Researcher: The target is a Streptomyces DUF6299 domain-containing protein: MSLRHVAGAVVGATLLLGAAPAAGASSDPYGRLTIDRIGHLTRGAITLSGTYRCLRSSGPVFVSSSVSQGDPRVRHGVGGSLAVCDGTRHRWTNSAGSYGMYRRGRAHVEATVMELSATGLPLPHFHAVRRQDVTLVRG

The starting minibinder is: DDEYIYIYLYIDKDGNLNLLNVFRAPEDEDIPFVPAPPPEDAELILIIRVKHPDGSVEIYIYIRRRR

The predicted pose of the binder on its target:
């Protein structure tokens, strides 16, 4: 039976751009994000790392990362970790289970420093975005 | 050109929003994003889709079922 004209419980809202909650800090001219050139494969996990900087924020900020190898349209999330936007440089480290999905060698990584609005809908504001090849090594 | 931003979130047992992943895509089509798995105690998963440049927002809420 069916039911569902909703594939999944879809709740749609159309929100026109109004006063964005982070309008005063919507641009971060000091945003920085690096991805270490070496990523690590252990028996069951992939670990990516790097540095970031963001000047200030009004809502929670995260470093999110994803990886692909082979087909660039197939992207696997490697996690999102909390970030501190205080104008100084910090390190980030994200890990996720790999379960044999990755091999040593080149992989394409995308990482972001993303703030979510603290009030209303949790809308994104990007402090930095970086895309880069890394080398995955065992250990 | 239109771009979709997919934000995968979950609500933990304390009621806090947590980020699983952000994915960016140029079109609204079946995209094989594989987000990091949420912890076992997360019961609510939110996917927020923001469309650039018009800023329209869609929110998809999924109740995770255990098998």
């Amino acid at each position: 039976m069916s039911l569902r004209h909703v594939a999944g419980a879809v709740v749609g809202a159309t929100l026109l751009l109004g006063a964005a909650p982070a309008a005063g800090a919507s641009s971060d001219p000091y945003g920085r994000l690096t991805i270490d050139r070496i990523g690590h494969l252990t028996r069951g996990a992939i670990t990516l790392s790097g540095t970031y900087r963001c000047l200030r924020s009004s809502g929670p900020v995260f470093v999110s990362s994803s990886v692909s190898q082979g087909d660039p349209r197939v992207r696997h999330g490697v996690g999102g970790s909390l970030a501190v936007c205080d104008g100084t440089r910090h390190r980030w480290t994200n890990s996720a289970g790999s379960y044999g999905m990755y091999r040593r060698g080149r992989a394409h990584v995308e990482a972001t420093v993303m703030e979510l609005s603290a009030t209303g809908l949790p809308l994104p504001h990007f402090h930095a975005v970086r895309r880069q090849d890394v080398t995955l090594v065992r250990g | 050109d239109d771009e979709y931003i997919y934000i995968y979130l979950y609500i933990d047992k304390d009621g806090n929003l947590n980020l699983l992943n952000v994915f960016r895509a140029p079109e609204d089509e079946d995209i094989p994003f594989v987000p990091a798995p949420p912890p076992e105690d997360a019961e609510l998963i939110l996917i927020i889709r923001v469309k650039h440049p018009d800023g329209s927002v869609e929110i998809y809420i999924y109740i995770r079922r255990r098998r």

Modeller: Every structure and binding effect here is computed rather than measured.

Researcher: The first candidate changes P to I at position 32, where the binder's third strand rests against target V74. Does that strengthen predicted binding?

Modeller: Yes, greatly, and it becomes the current lead. I32 keeps that contact and forms backbone hydrogen bonds with target R73 and R75, which binder I31 now touches too. Proline lacks a backbone NH, so replacing it probably lets the strands pair further.

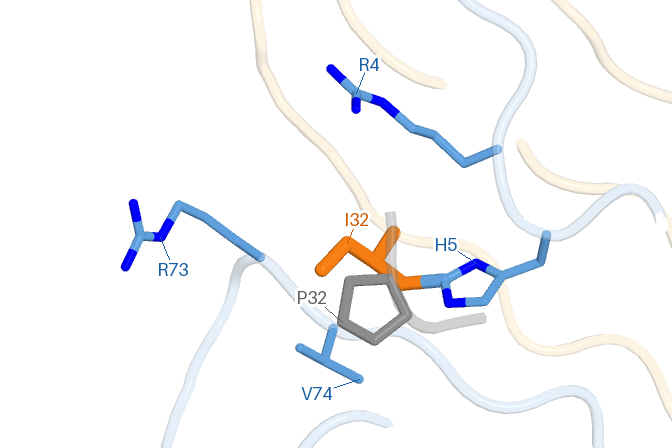
P to I at position 32 near target R73 and V74, with the old side chain gray, the new one orange and target residues blue. Throughout, dashed lines are the polar contacts of just the one model drawn; the text goes by what most predictions agree on, which may be fewer bonds.

Researcher: Binder N21, in the second strand, touches target G77 and hydrogen-bonds to the S65 backbone. Is N to D at position 21 predicted to bind worse than the current lead?

Modeller: No, it comes out equivalent, and the lead stands. D21 bonds to the target backbone at V78 and G79 instead, while binder V22 loses its bond to target S64. These changes may cancel.

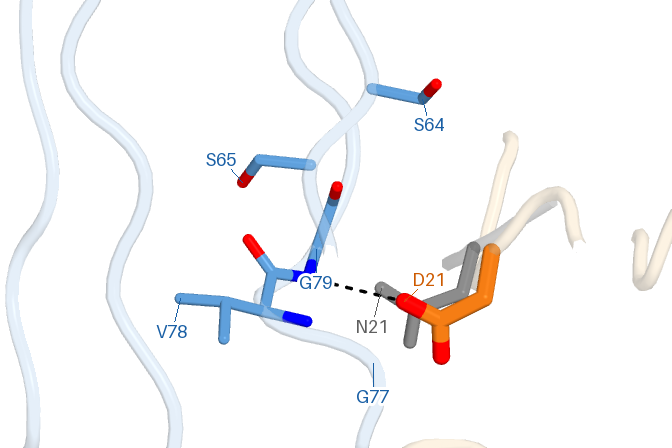
N to D at position 21, with target S64, S65, V78 and G79.

Researcher: Next come R to S at position 24, E to P at 29 and F to P at 33. R24 touches target F126 and V129, and its backbone bonds to target R75, which F33 contacts and E29 grazes. Is this a predicted downgrade?

Modeller: Yes, a downgrade, so it is dropped. S24 trades those contacts for a hydrogen bond to target E110, P29 has no lasting contact, and P33 only brushes target R75. Reduced packing may be responsible, but no single substitution can be blamed.

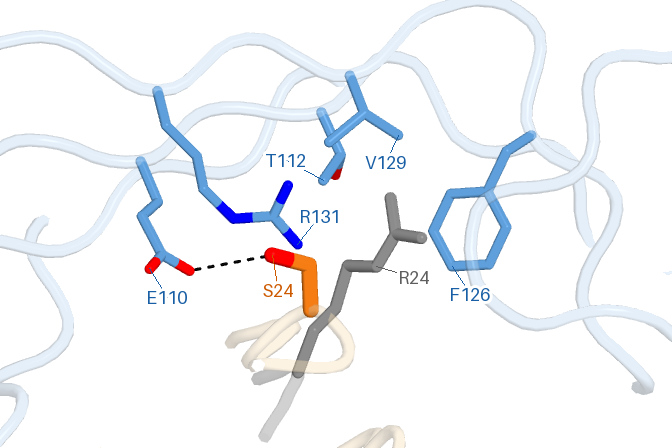
R to S at position 24, with target E110, F126, V129 and R131.

Researcher: Binder Y62, in the fifth strand, leans on target V10. Would Y to R at position 62 be expected to bind less well?

Modeller: No, about as well, leaving the lead unchanged. R62 makes no persistent target contact, suggesting that the tyrosine's contact contributes little.

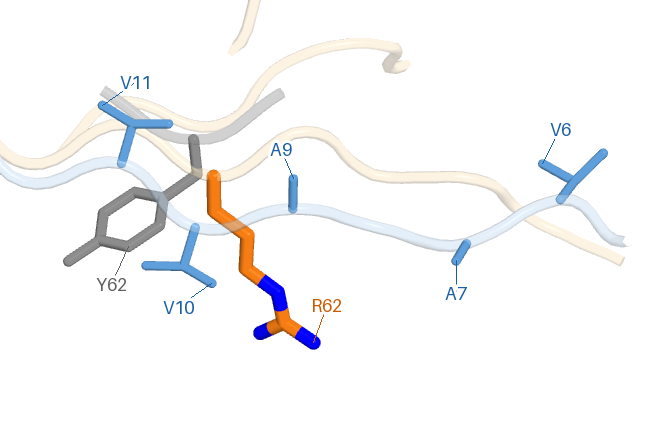
Y to R at position 62, with target V6 and V10.

Researcher: Consider F to R at position 23, A to Y at 25 and P to V at 35. F23 lies against target S66 and R75 through G77. In the binder's loops, A25 skims target R75 and P35 has no regular partner. Does this weaken the modelled interaction?

Modeller: Yes, severely, and the lead stays. The binder cannot be placed reliably, so its new contacts are unknown. Replacing an aromatic ring with a positive charge beside target R75 could hurt, though that substitution isn't isolated.

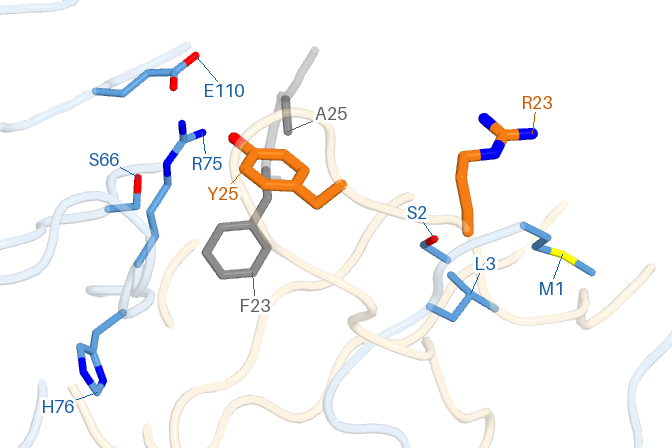
F to R at position 23 and A to Y at 25, overlaid on the earlier pose near target S66, R75 and H76.

Researcher: Back at the tyrosine touching target V10, is Y to M at position 62 worth pursuing?

Modeller: Not for binding, which is predicted to be unchanged, so tyrosine stays. M62 preserves the contact, yet fares like arginine, which loses it. This position appears tolerant.

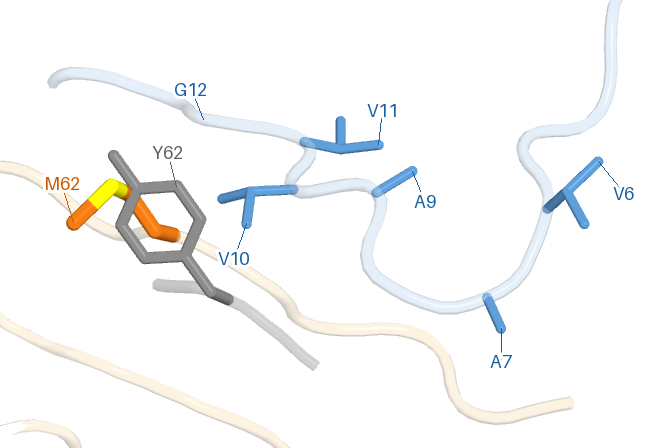
Y to M at position 62, with target V6, V10 and V11.

Researcher: Binder A36 sits in a loop without a stable target contact. Does A to P at position 36 strengthen predicted binding?

Modeller: Yes, and this becomes the current lead. P36 meets target G77, while binder N21 adds hydrogen bonds to target S64 and the V78 backbone, plus contact with G79. Proline may stiffen the loop in a shape that fits.

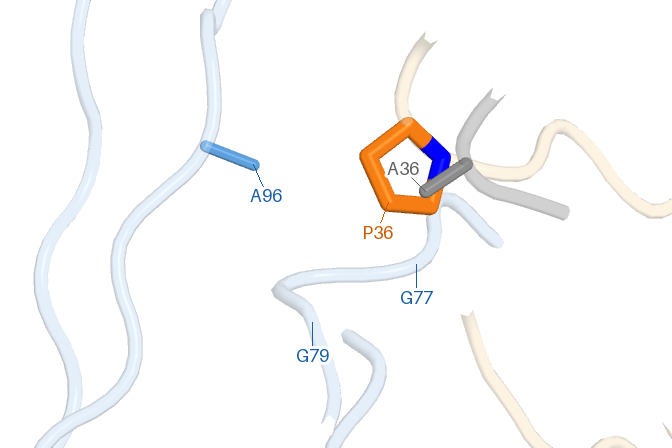
A to P at position 36, with target G77, G79 and A96.

Researcher: Binder N21 now bonds to target S64 and the backbone of S65, V78 and G79. Is N to L at position 21 worse?

Modeller: Yes, predicted binding is far worse, and it is discarded. L21 still touches target G77, but its side chain cannot hydrogen-bond. Binder L20 also loses its backbone pairing with target G80. This site probably needs a polar partner, which asparagine and aspartate both supply.

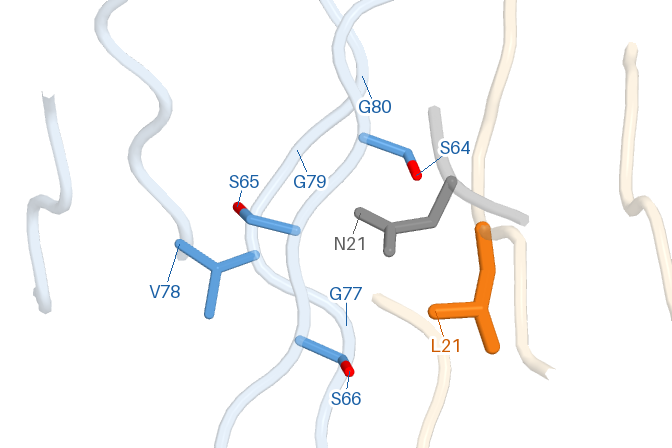
N to L at position 21, with target S64, S65 and G77 through G80.

Researcher: Binder V34, in the third strand, pairs with the target backbone at R75 and G77 and touches H76. Should V to I at position 34 count as a downgrade?

Modeller: No, the prediction is a lateral move, and valine stays. I34 makes the same contacts, probably because both branched side chains suit a strand.

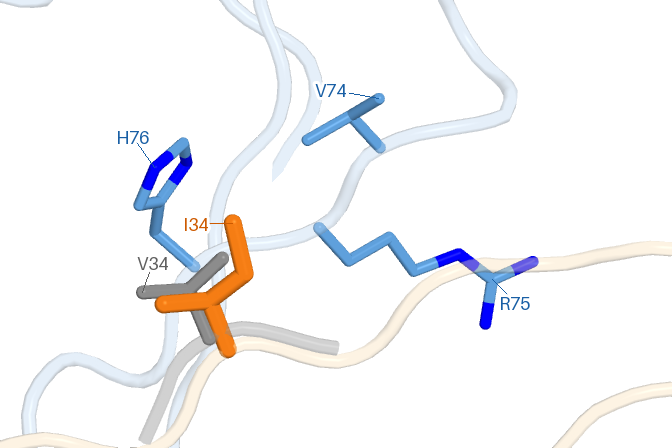
V to I at position 34, with target V74, R75 and H76.

Researcher: Binder I59, in the fifth strand, contacts target L121. Would I to V at position 59 bind less well?

Modeller: No, it is expected to bind about as well, so the lead holds. V59 retains that contact and adds backbone pairing with target L15, while binder Y62 loses touch with target V6. A smaller hydrophobic residue seems sufficient.

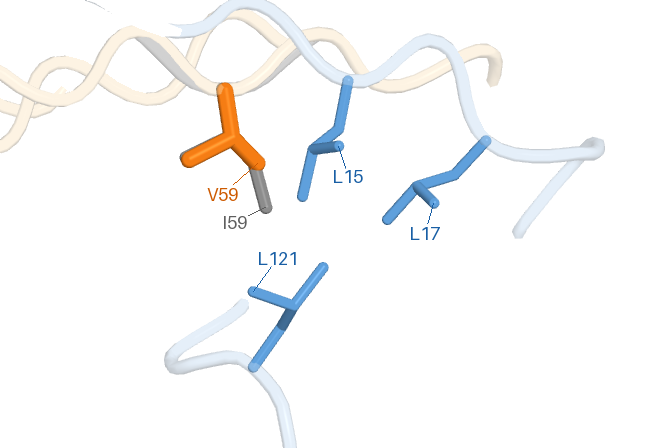
I to V at position 59 near target L15 and L121, with the old binder overlaid on the new pose.

Researcher: Now take I to D at positions 31 and 32, with V to T at 34. I31 touches target R73 and R75, while I32 and V34 pair along the target's R73 to G77 stretch. Does this weaken the interaction?

Modeller: Yes, the predicted loss is large, and the lead is retained. No dependable bound structure emerges. Aspartate favors strands poorly and might disrupt pairing despite the nearby arginines, but the substitutions' effects cannot be separated.

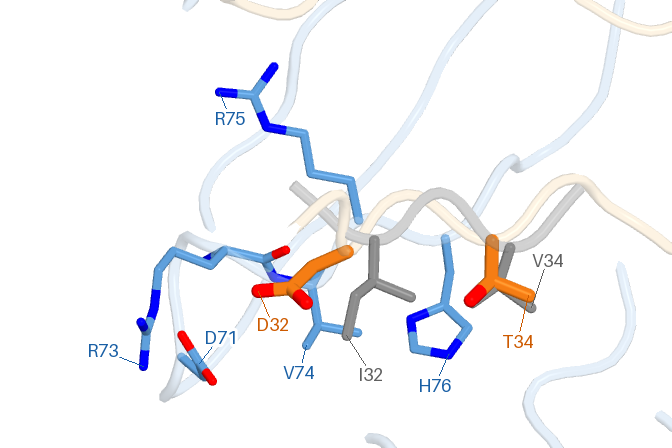
V to T at position 34 and I to D at 32, overlaid on the earlier pose near target R73 through H76.

Researcher: Binder loop residue P37 only grazes target Y99. Is P to I at position 37 worth pursuing?

Modeller: Not for predicted binding, which stays level, so proline remains. I37 sits more fully against target Y99, apparently to little benefit.

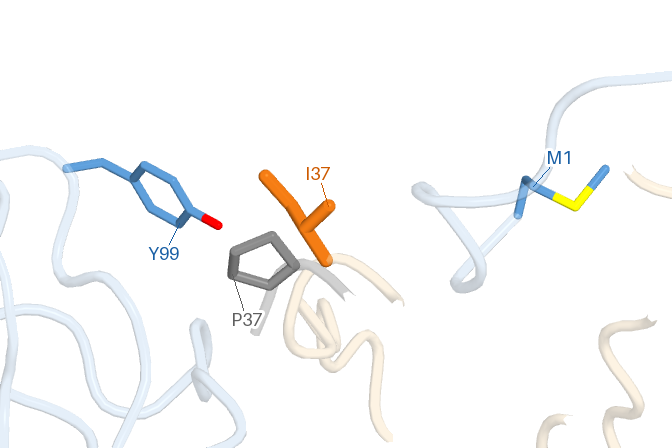
P to I at position 37, with target M1 and Y99.

Researcher: Another candidate combines N to D at position 21, E to I at 43 and R to V at 49. N21 bonds to target S64, S65, V78 and G79; the others, in the fourth strand, lack consistent target contacts. Does this strengthen binding?

Modeller: Yes, predicted binding improves, making this the current lead. The binder shifts, V49 reaches target P124, and binder L9 meets target L116. D21 keeps the bonds to target V78 and G79, while I43 has no settled contact. Added hydrophobic packing may help. D21 alone is neutral in an earlier lead, but no substitution here can take sole credit.

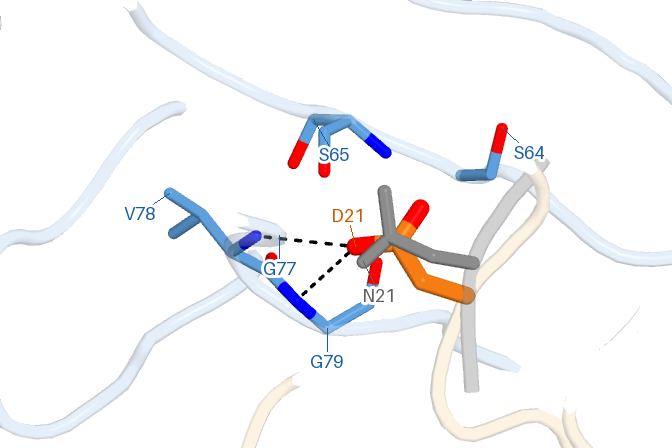
N to D at position 21 near target S64, V78 and G79, with the old binder overlaid on the new pose.

Researcher: Binder I5, in the first strand, touches target P124 and F126. Is I to A at position 5 worse than the current lead?

Modeller: Yes, it is computed to be worse, so isoleucine stays. The pose moves, and A5 reaches only target F126. Alanine is probably too small to cover this hydrophobic patch.

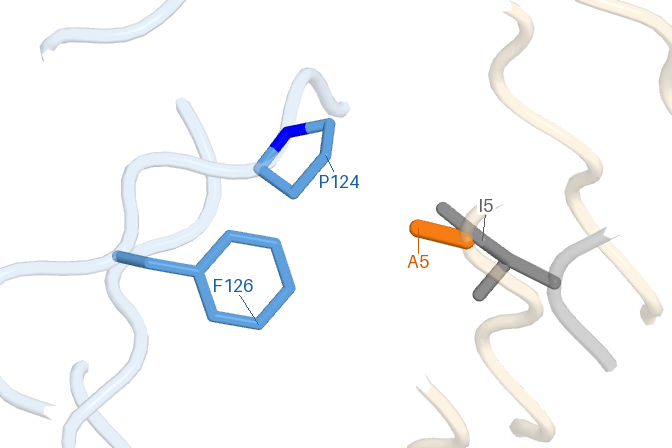
I to A at position 5, with target P124 and F126.

Researcher: Binder I59 now contacts target L121 and L123. Is I to N at position 59 a downgrade?

Modeller: Yes, a predicted downgrade, and it isn't kept. In a shifted pose, N59 touches both leucines and hydrogen-bonds to the target's P122 backbone. That bond probably fails to repay the cost of placing a polar group among leucines, a cost valine avoids.

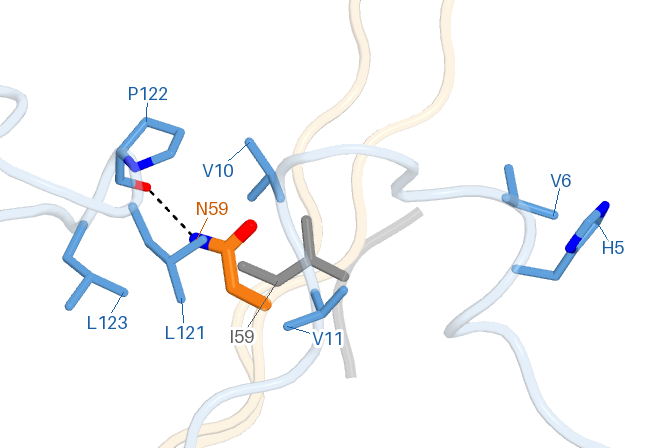
I to N at position 59, with target L121, P122 and L123.

Researcher: Binder V34 still pairs with target R75 and G77 and touches H76. In this lead, does V to I at position 34 weaken the interaction?

Modeller: No, the modelled interaction is essentially unaffected, and the lead stands. The contacts persist, so the extra carbon again seems immaterial.

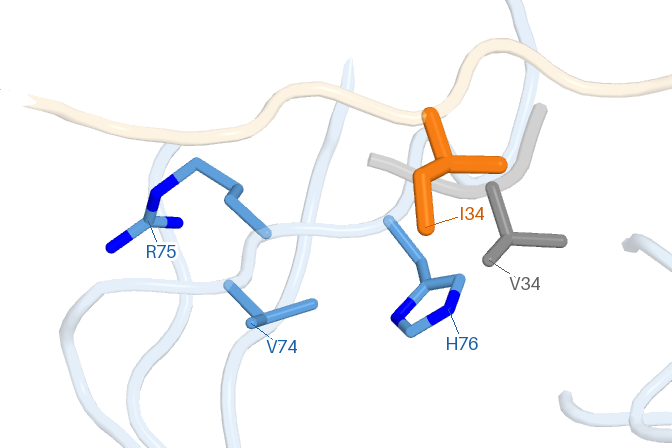
V to I at position 34, beside target V74, R75 and H76.

Researcher: Which design is best overall, and what does this target want from a binder?

Modeller: The best carries D21, I32, P36, I43 and V49, and is predicted to bind far better than the start: DDEYIYIYLYIDKDGNLNLLDVFRAPEDEDIIFVPPPPPEDAILILIIVVKHPDGSVEIYIYIRRRR

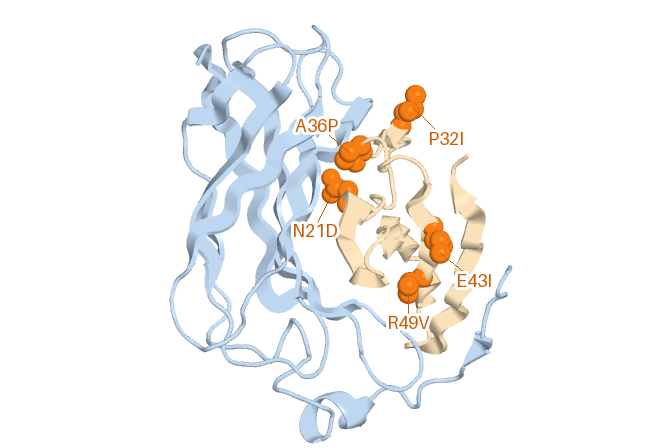
The final complex, with the target pale blue, the binder pale orange and side chains that differ from the start as orange spheres.

Modeller: The predictions favor backbone pairing between binder positions 32 to 34 and target R73 to G77, with isoleucine at 32, valine or isoleucine at 34, and proline in the loop at 36. Position 21 suits asparagine or aspartate, which can hydrogen-bond to the target backbone.

They also favor hydrophobic cover: binder I5, I7 and V49 around target P124, isoleucine or valine at 59 beside target L121, and binder L19 and V22 on target M114, although that pair is never varied. Positions 37 and 62 appear more forgiving.

They disfavor proline at 32, leucine at 21, alanine at 5 and asparagine at 59. Less certainly, because the evidence comes from combined substitutions, they favor keeping binder F23, R24 and F33 and avoiding aspartate at 31 and 32.